Designing a nanobody against a helical face of 5-carboxymethyl-2-hydroxymuconate isomerase

The problem with this site on the Francisellaceae enzyme 5-carboxymethyl-2-hydroxymuconate isomerase is its mixed chemistry. Its helices present lysine, glutamate, glutamine and asparagine side chains among leucines, isoleucines and tyrosine. A binder has to cover the greasy parts without stranding polar groups that would otherwise be in water.

The target sequence is: MPHIIVEVSQKFDKQIVNNIIQKAQEYLINNLPTKLETFKNRVYVYDSCMVGGLTSEELIHLTIKILSGRRQEHLVNIANQLRSLLAKYLDTISLETKNYTLTLEILELAPAYVN

The starting nanobody (VHH) is: DVQLVESGGGLVQAGGSLRLSCAASGFTFSTSYMYWGRQAPGKGREWVSGILGLSGSTAYASSVKGRFTISRDNAKNTLYLQMNNLKPEDTALYYCVKEEYYFSSDDYDSPLDDYWGQGTQVTVSS

Numbering runs sequentially along each chain, with no antibody scheme. All structures and effects on binding here are computational predictions, and none is measured.

Initially, the nanobody's CDR2 lies against the target helix carrying Asn19, Gln22, Lys23 and Glu26, while CDR3 covers the target's Gln81 to Lys88. Each design is made from the baseline, the best sequence so far, and compared with it.

1. Changing tyrosine 108 to lysine in CDR3 seems to hurt predicted binding. The tyrosine only grazes the target's Gln81, yet with lysine the complex cannot be modelled reliably. So small a contact does not explain the result, and the starting sequence remains the baseline.

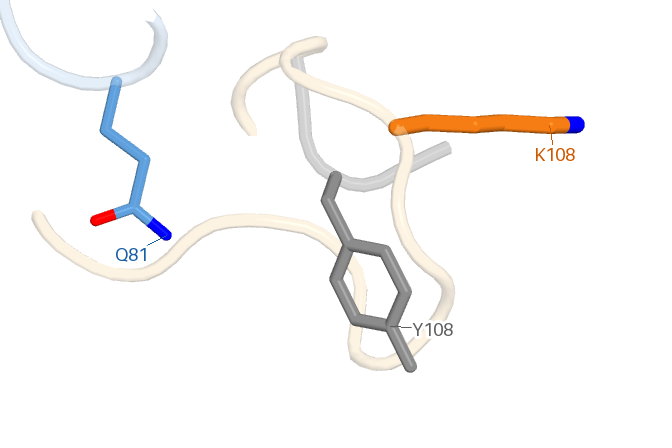
Tyrosine 108 to lysine is shown near Gln81, with the old side chain gray, the new one orange and target residues blue. Each close-up shows one of several predicted models, with close polar atoms joined by dashes; the text follows the consensus of the predictions, so the two can differ.

2. With leucine 52 changed to phenylalanine in CDR2, affinity is estimated to be far higher than the baseline's. Both side chains touch the target's Asn19, Gln22, Lys23 and Glu26, but a flat ring probably covers their carbon stems better. The binder's Tyr33 gains a backbone hydrogen bond with Glu26, and its Leu54 and Glu99 reach Ile29 and Leu85, respectively. Hydrogen bonds to Asn19 and Ser84 and a salt bridge to Asp13 are lost, apparently an affordable price. Phe52 is carried forward.

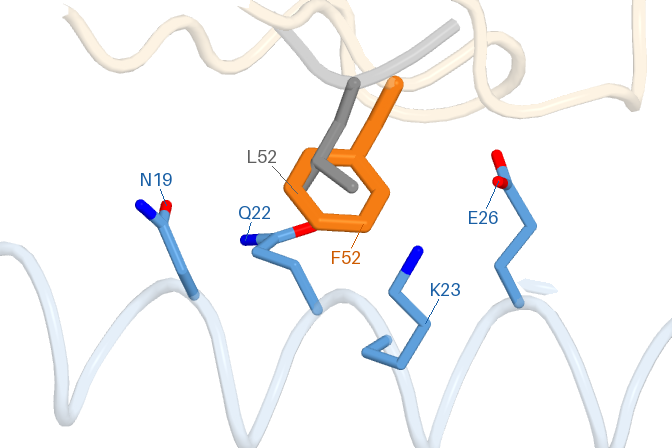
Leucine 52 to phenylalanine is shown with the target's Asn19, Gln22, Lys23 and Glu26.

3. The prediction for tyrosine 33 to leucine, in CDR1, places it far below the baseline. Tyr33 rests against the target's Tyr89 and has that backbone hydrogen bond with Glu26, linking two helices. The leucine variant yields no dependable pose, which suggests that a shorter, branched hydrophobe cannot replace the ring.

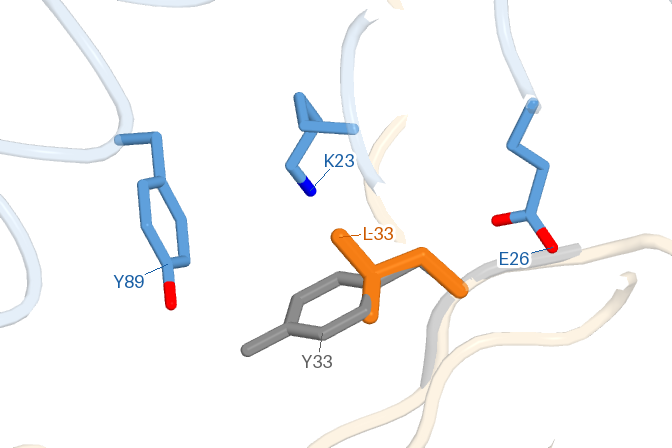
Tyrosine 33 to leucine is overlaid on the earlier pose, with the target's Lys23, Glu26 and Tyr89.

4. Tyrosine 33 to methionine is likely a major setback for predicted binding. Methionine is longer and more flexible than leucine, but again no trustworthy complex emerges. Hydrophobicity and reach seem insufficient beside the target's Tyr89, so Tyr33 stays.

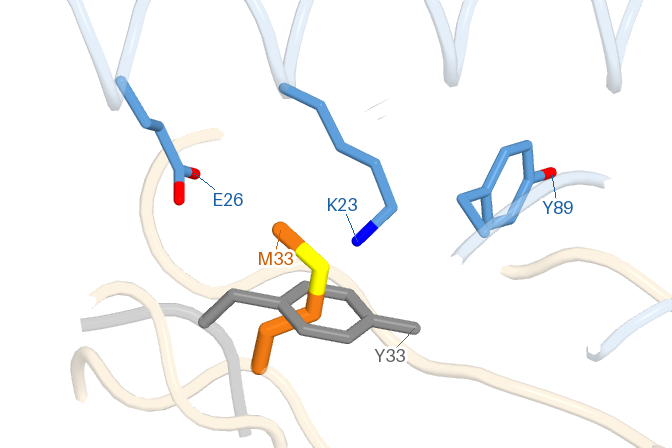
Tyrosine 33 to methionine is shown with the target's Lys23, Glu26 and Tyr89.

5. Changing phenylalanine 52 to tryptophan and threonine 58 to serine, both in CDR2, seems to hurt predicted binding badly. The nanobody's placement becomes uncertain. Phe52 fits against the target's Asn19, Gln22, Lys23 and Glu26, whereas Thr58 only brushes Gln15 and Asn19. An oversized ring is the natural suspect, but the two substitutions are not separated, and neither is kept.

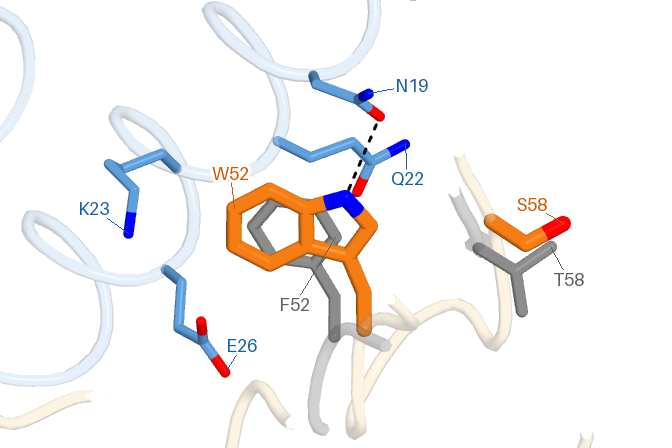
Phenylalanine 52 to tryptophan and threonine 58 to serine are shown with the target's Asn19, Gln22, Lys23 and Glu26.

6. With tyrosine 108 changed to asparagine and aspartate 109 to glutamate in CDR3, estimated affinity is lower than the baseline's. In this baseline, Tyr108 lies along the target's Asn80 and Gln81 and hydrogen-bonds with Asn77 and, through backbone, Ser84. Asparagine keeps the Asn77 bond and adds a backbone bond with Gln81, but loses the packing. Glu109 trades the aspartate's salt bridge with the target's Arg83 for contacts with Asn80 and Ser84. The new hydrogen bonds apparently do not repay the losses, and the pair is dropped.

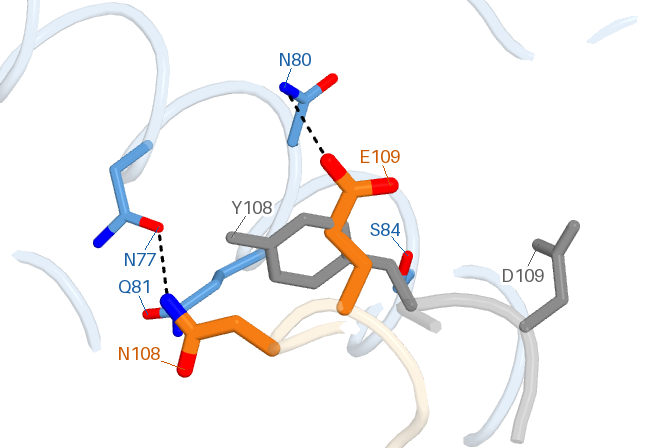
Tyrosine 108 to asparagine and aspartate 109 to glutamate are shown with the target's Asn77, Asn80, Gln81 and Ser84, the old binder overlaid on the new pose.

7. Tyrosine 35 to arginine in CDR1, together with leucine 54 to phenylalanine in CDR2, is computed to fall far below the baseline. Tyr35 sits against the target's Thr92, and Leu54 against Glu26 and Ile29. The variant has no credible pose. A charge beside Thr92 or a rigid ring beside Ile29 could be responsible, and both are discarded.

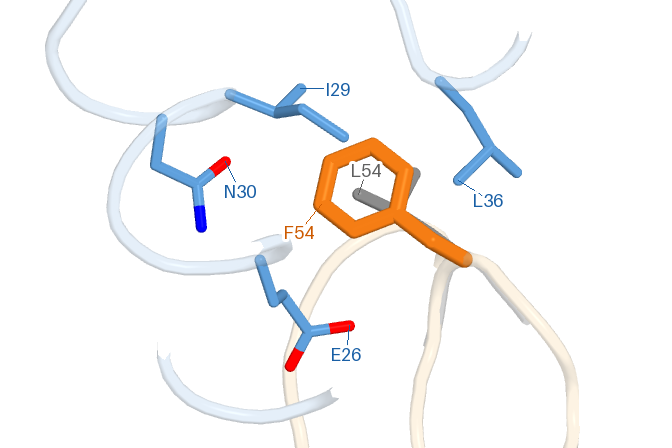
Leucine 54 to phenylalanine is overlaid on the earlier pose, with the target's Glu26, Ile29, Asn30 and Leu36.

8. Phenylalanine 52 to serine is likely a severe setback for modelled binding. Serine is too small to span the target's Asn19 to Glu26 stretch, and no convincing complex is found. Although these target residues are polar, the position seems to need nonpolar surface, which leucine supplies in part and phenylalanine more fully. Phe52 stays.

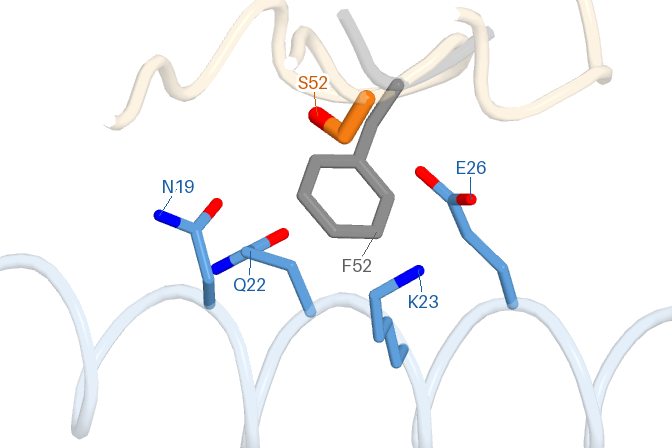
Phenylalanine 52 to serine is shown with the target's Asn19, Gln22, Lys23 and Glu26.

9. Changing threonine 31 to histidine in CDR1 and glutamate 99 to lysine in CDR3 seems to hurt predicted binding greatly. Thr31 hydrogen-bonds with the target's Asn30, while Glu99 forms a salt bridge with Lys23 and touches Leu85. The variant cannot be placed with confidence. Setting lysine against lysine plausibly turns attraction into repulsion, though the histidine may contribute. The baseline is unchanged.

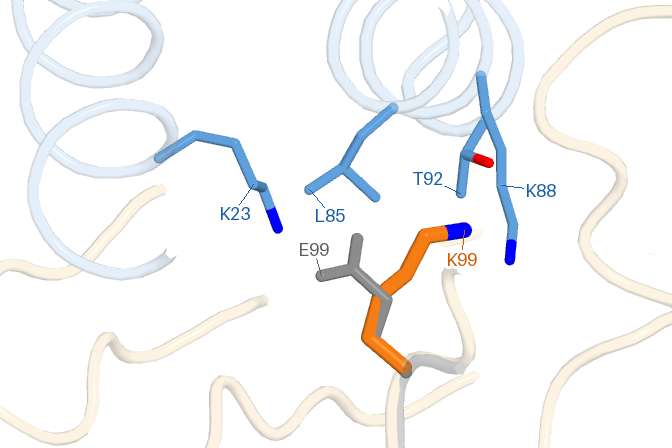
Glutamate 99 to lysine is overlaid on the earlier pose, with the target's Lys23, Leu85, Lys88 and Thr92.

10. With tyrosine 35 changed to arginine and glutamate 100 to aspartate in CDR3, affinity is estimated to be far lower than the baseline's. Arg35 hardly reaches the target's Thr92, and Asp100 has no persistent contact, where Glu100 has a backbone hydrogen bond with Lys88. The binder's Tyr108 also loses its contacts with Asn77, Gln81 and Ser84. Arg35 appears both here and in design 7, which casts suspicion on it without isolating it. Neither substitution is kept.

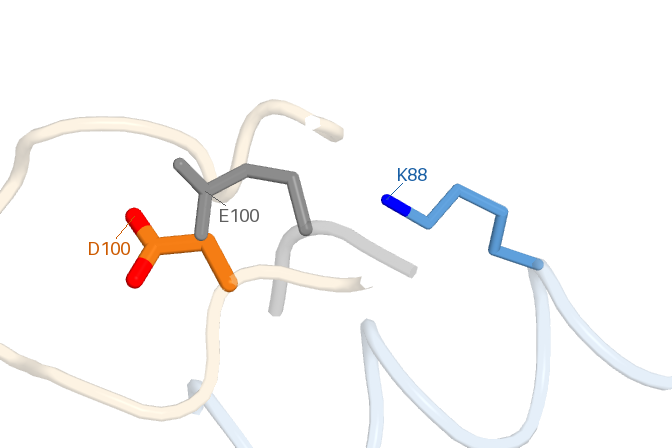
Glutamate 100 to aspartate is shown with the target's Lys88.

11. The prediction for tyrosine 33 to serine puts it far beneath the baseline. Serine hydrogen-bonds with the target's Glu26 but loses Tyr89, and the nanobody shifts. Its Tyr35 and framework Trp47 leave Thr92, Trp47 moves to Gln15 and Asn19, and Phe52 loses Lys23. Taken with leucine and methionine, this suggests that the aromatic ring sets the pose, so it is retained.

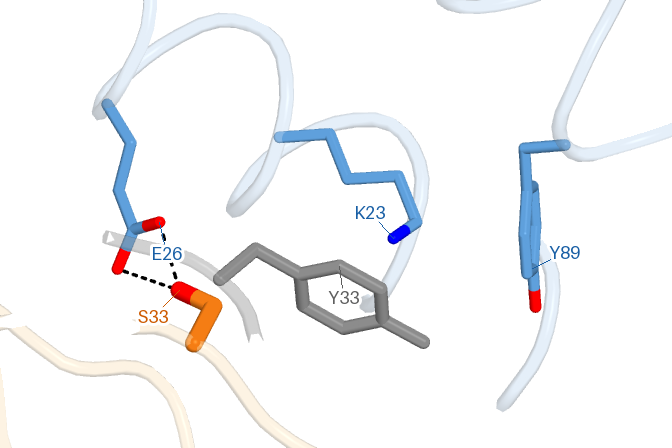
Tyrosine 33 to serine is shown with the target's Lys23, Glu26 and Tyr89.

12. Glycine 53 to tryptophan, in CDR2, is likely an improvement in predicted binding. Glycine offers only a backbone hydrogen bond with the target's Glu26. Tryptophan keeps that, adds a second hydrogen bond to Glu26, and lies against Glu26 and Ile29. An indole suits such a mixed patch because it combines a broad nonpolar face with an NH donor. The neighbouring Leu54 also reaches the target's Gln25 and Leu36, although Tyr33 loses its bond with Glu26. Trp53 joins the baseline.

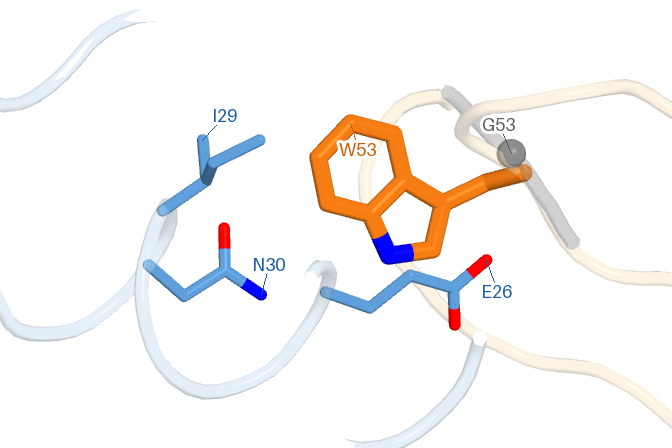
Glycine 53 to tryptophan is shown with the target's Glu26, Ile29 and Asn30.

13. Changing leucine 112 to phenylalanine in CDR3 seems to do next to nothing for predicted binding. Leucine only skims the target's Lys88, and the phenylalanine variant makes a backbone hydrogen bond with it. The ring finds no target surface to cover, which probably explains the tie. Leu112 stays.

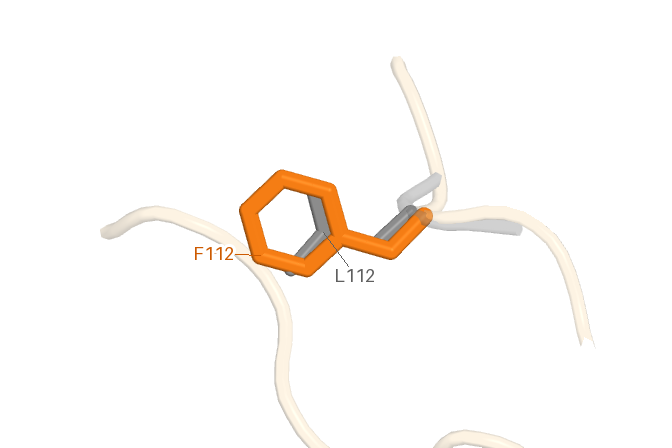
Leucine 112 to phenylalanine is shown, with no target residue close enough to draw.

14. With glutamate 99 changed to glycine, estimated affinity is far below the baseline's. The substitution removes a salt bridge with the target's Lys23 and packing against Lys23 and Leu85, and no reliable pose remains. Unlike design 9, this isolates the position. Glutamate probably matters for both its charge and its carbon stem, though glycine may also loosen the loop. Glu99 is kept.

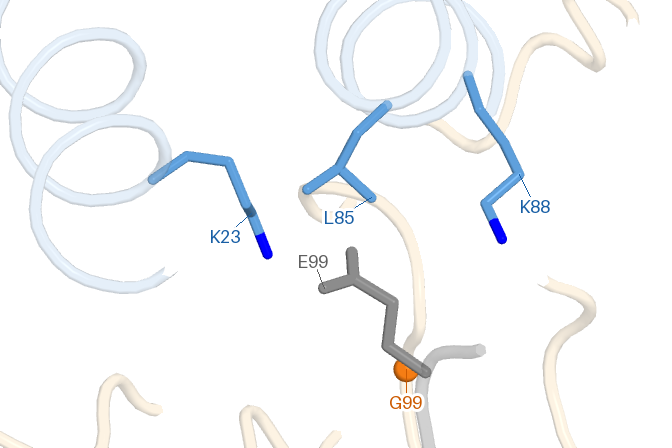
Glutamate 99 to glycine is overlaid on the earlier pose, with the target's Lys23, Leu85 and Lys88.

15. Glutamate 100 to asparagine with tyrosine 101 to threonine, both in CDR3, is computed to rank above the baseline. Asn100 preserves the backbone hydrogen bond with the target's Lys88, so that contact needs no negative charge. Thr101 still touches Leu85 but gives up the tyrosine's contact with the target's Tyr27. These contacts do not explain the gain, and neither substitution can be credited alone. Both are carried forward.

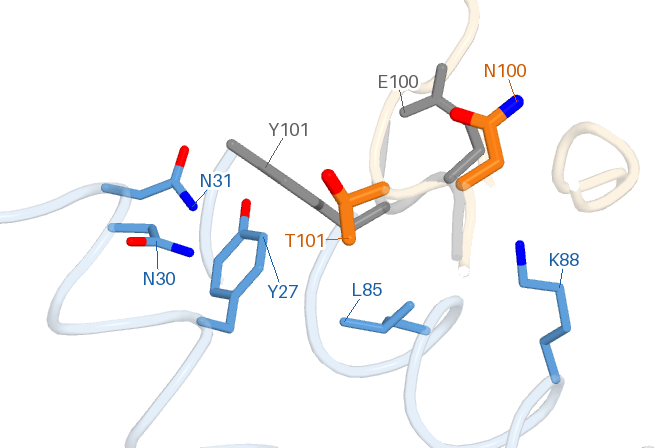
Glutamate 100 to asparagine and tyrosine 101 to threonine are shown with the target's Tyr27, Asn30, Asn31, Leu85 and Lys88.

16. Tyrosine 33 to alanine with leucine 112 to asparagine is likely a large setback for predicted binding. Tyr33 now lies against the target's Lys23 and Tyr89, whereas alanine makes only glancing contact with Lys23 and Glu26. The pose moves, and the binder's Trp53 loses a hydrogen bond to Glu26. Asn112 keeps the backbone bond with Lys88. Given the single substitutions at position 33, the missing ring is the likelier cause. The pair is dropped.

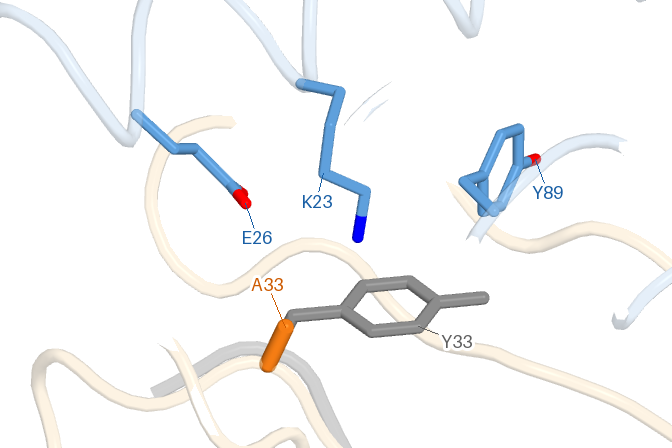
Tyrosine 33 to alanine is shown with the target's Lys23, Glu26 and Tyr89.

17. Changing phenylalanine 103 to aspartate and aspartate 114 to asparagine in CDR3 seems to hurt predicted binding severely. Phe103 covers the target's Gln81, Ser84 and Leu85, and Asp114 forms a salt bridge with Lys88. The variant gives no dependable complex. Either placing a carboxylate beside leucine or neutralising the lysine's partner could be costly, and neither substitution is kept.

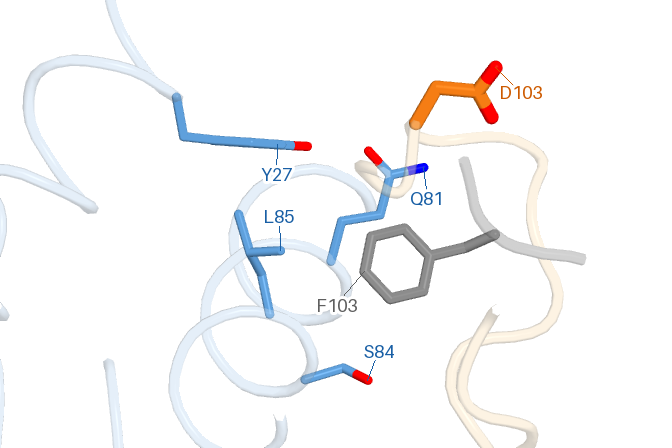
Phenylalanine 103 to aspartate is overlaid on the earlier pose, with the target's Tyr27, Gln81, Ser84 and Leu85.

The best sequence overall is design 15, which carries Phe52, Trp53, Asn100 and Thr101. It is predicted to bind far better than the starting nanobody, with a confidently modelled interface.

Its sequence is: DVQLVESGGGLVQAGGSLRLSCAASGFTFSTSYMYWGRQAPGKGREWVSGIFWLSGSTAYASSVKGRFTISRDNAKNTLYLQMNNLKPEDTALYYCVKENTYFSSDDYDSPLDDYWGQGTQVTVSS

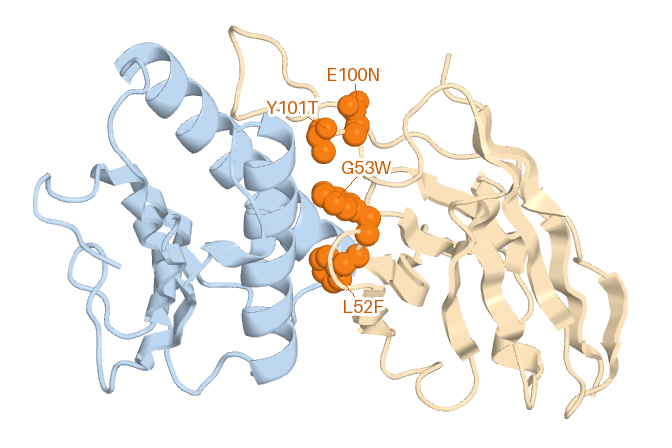
The final complex is shown with the target pale blue, the binder pale orange and side chains that differ from the start as orange spheres.

For this target, the predictions favor aromatic side chains laid over its mixed polar and nonpolar surface. The best-supported binder positions are Phe52 across the target's Asn19 to Glu26, Trp53 against Glu26 and Ile29, and Tyr33 against Lys23 and Tyr89. They also favor an acid at binder position 99, where glutamate pairs with Lys23 while touching Leu85.

The predictions favor keeping Tyr108 along the target's Asn77 to Ser84 as well. Evidence from paired substitutions, which is less direct, supports Tyr35 against Thr92, Leu54 against Ile29, Phe103 over Leu85 and Asp114 opposite Lys88. Binder positions 100 and 101 accept smaller, neutral polar residues as a pair, while a ring at 112 adds no predicted benefit.

The things to avoid are non-aromatic replacements at 33, a small polar residue at 52 and loss of the acid at 99. Tryptophan at 52 and arginine at 35 are also suspect, though neither is tested alone.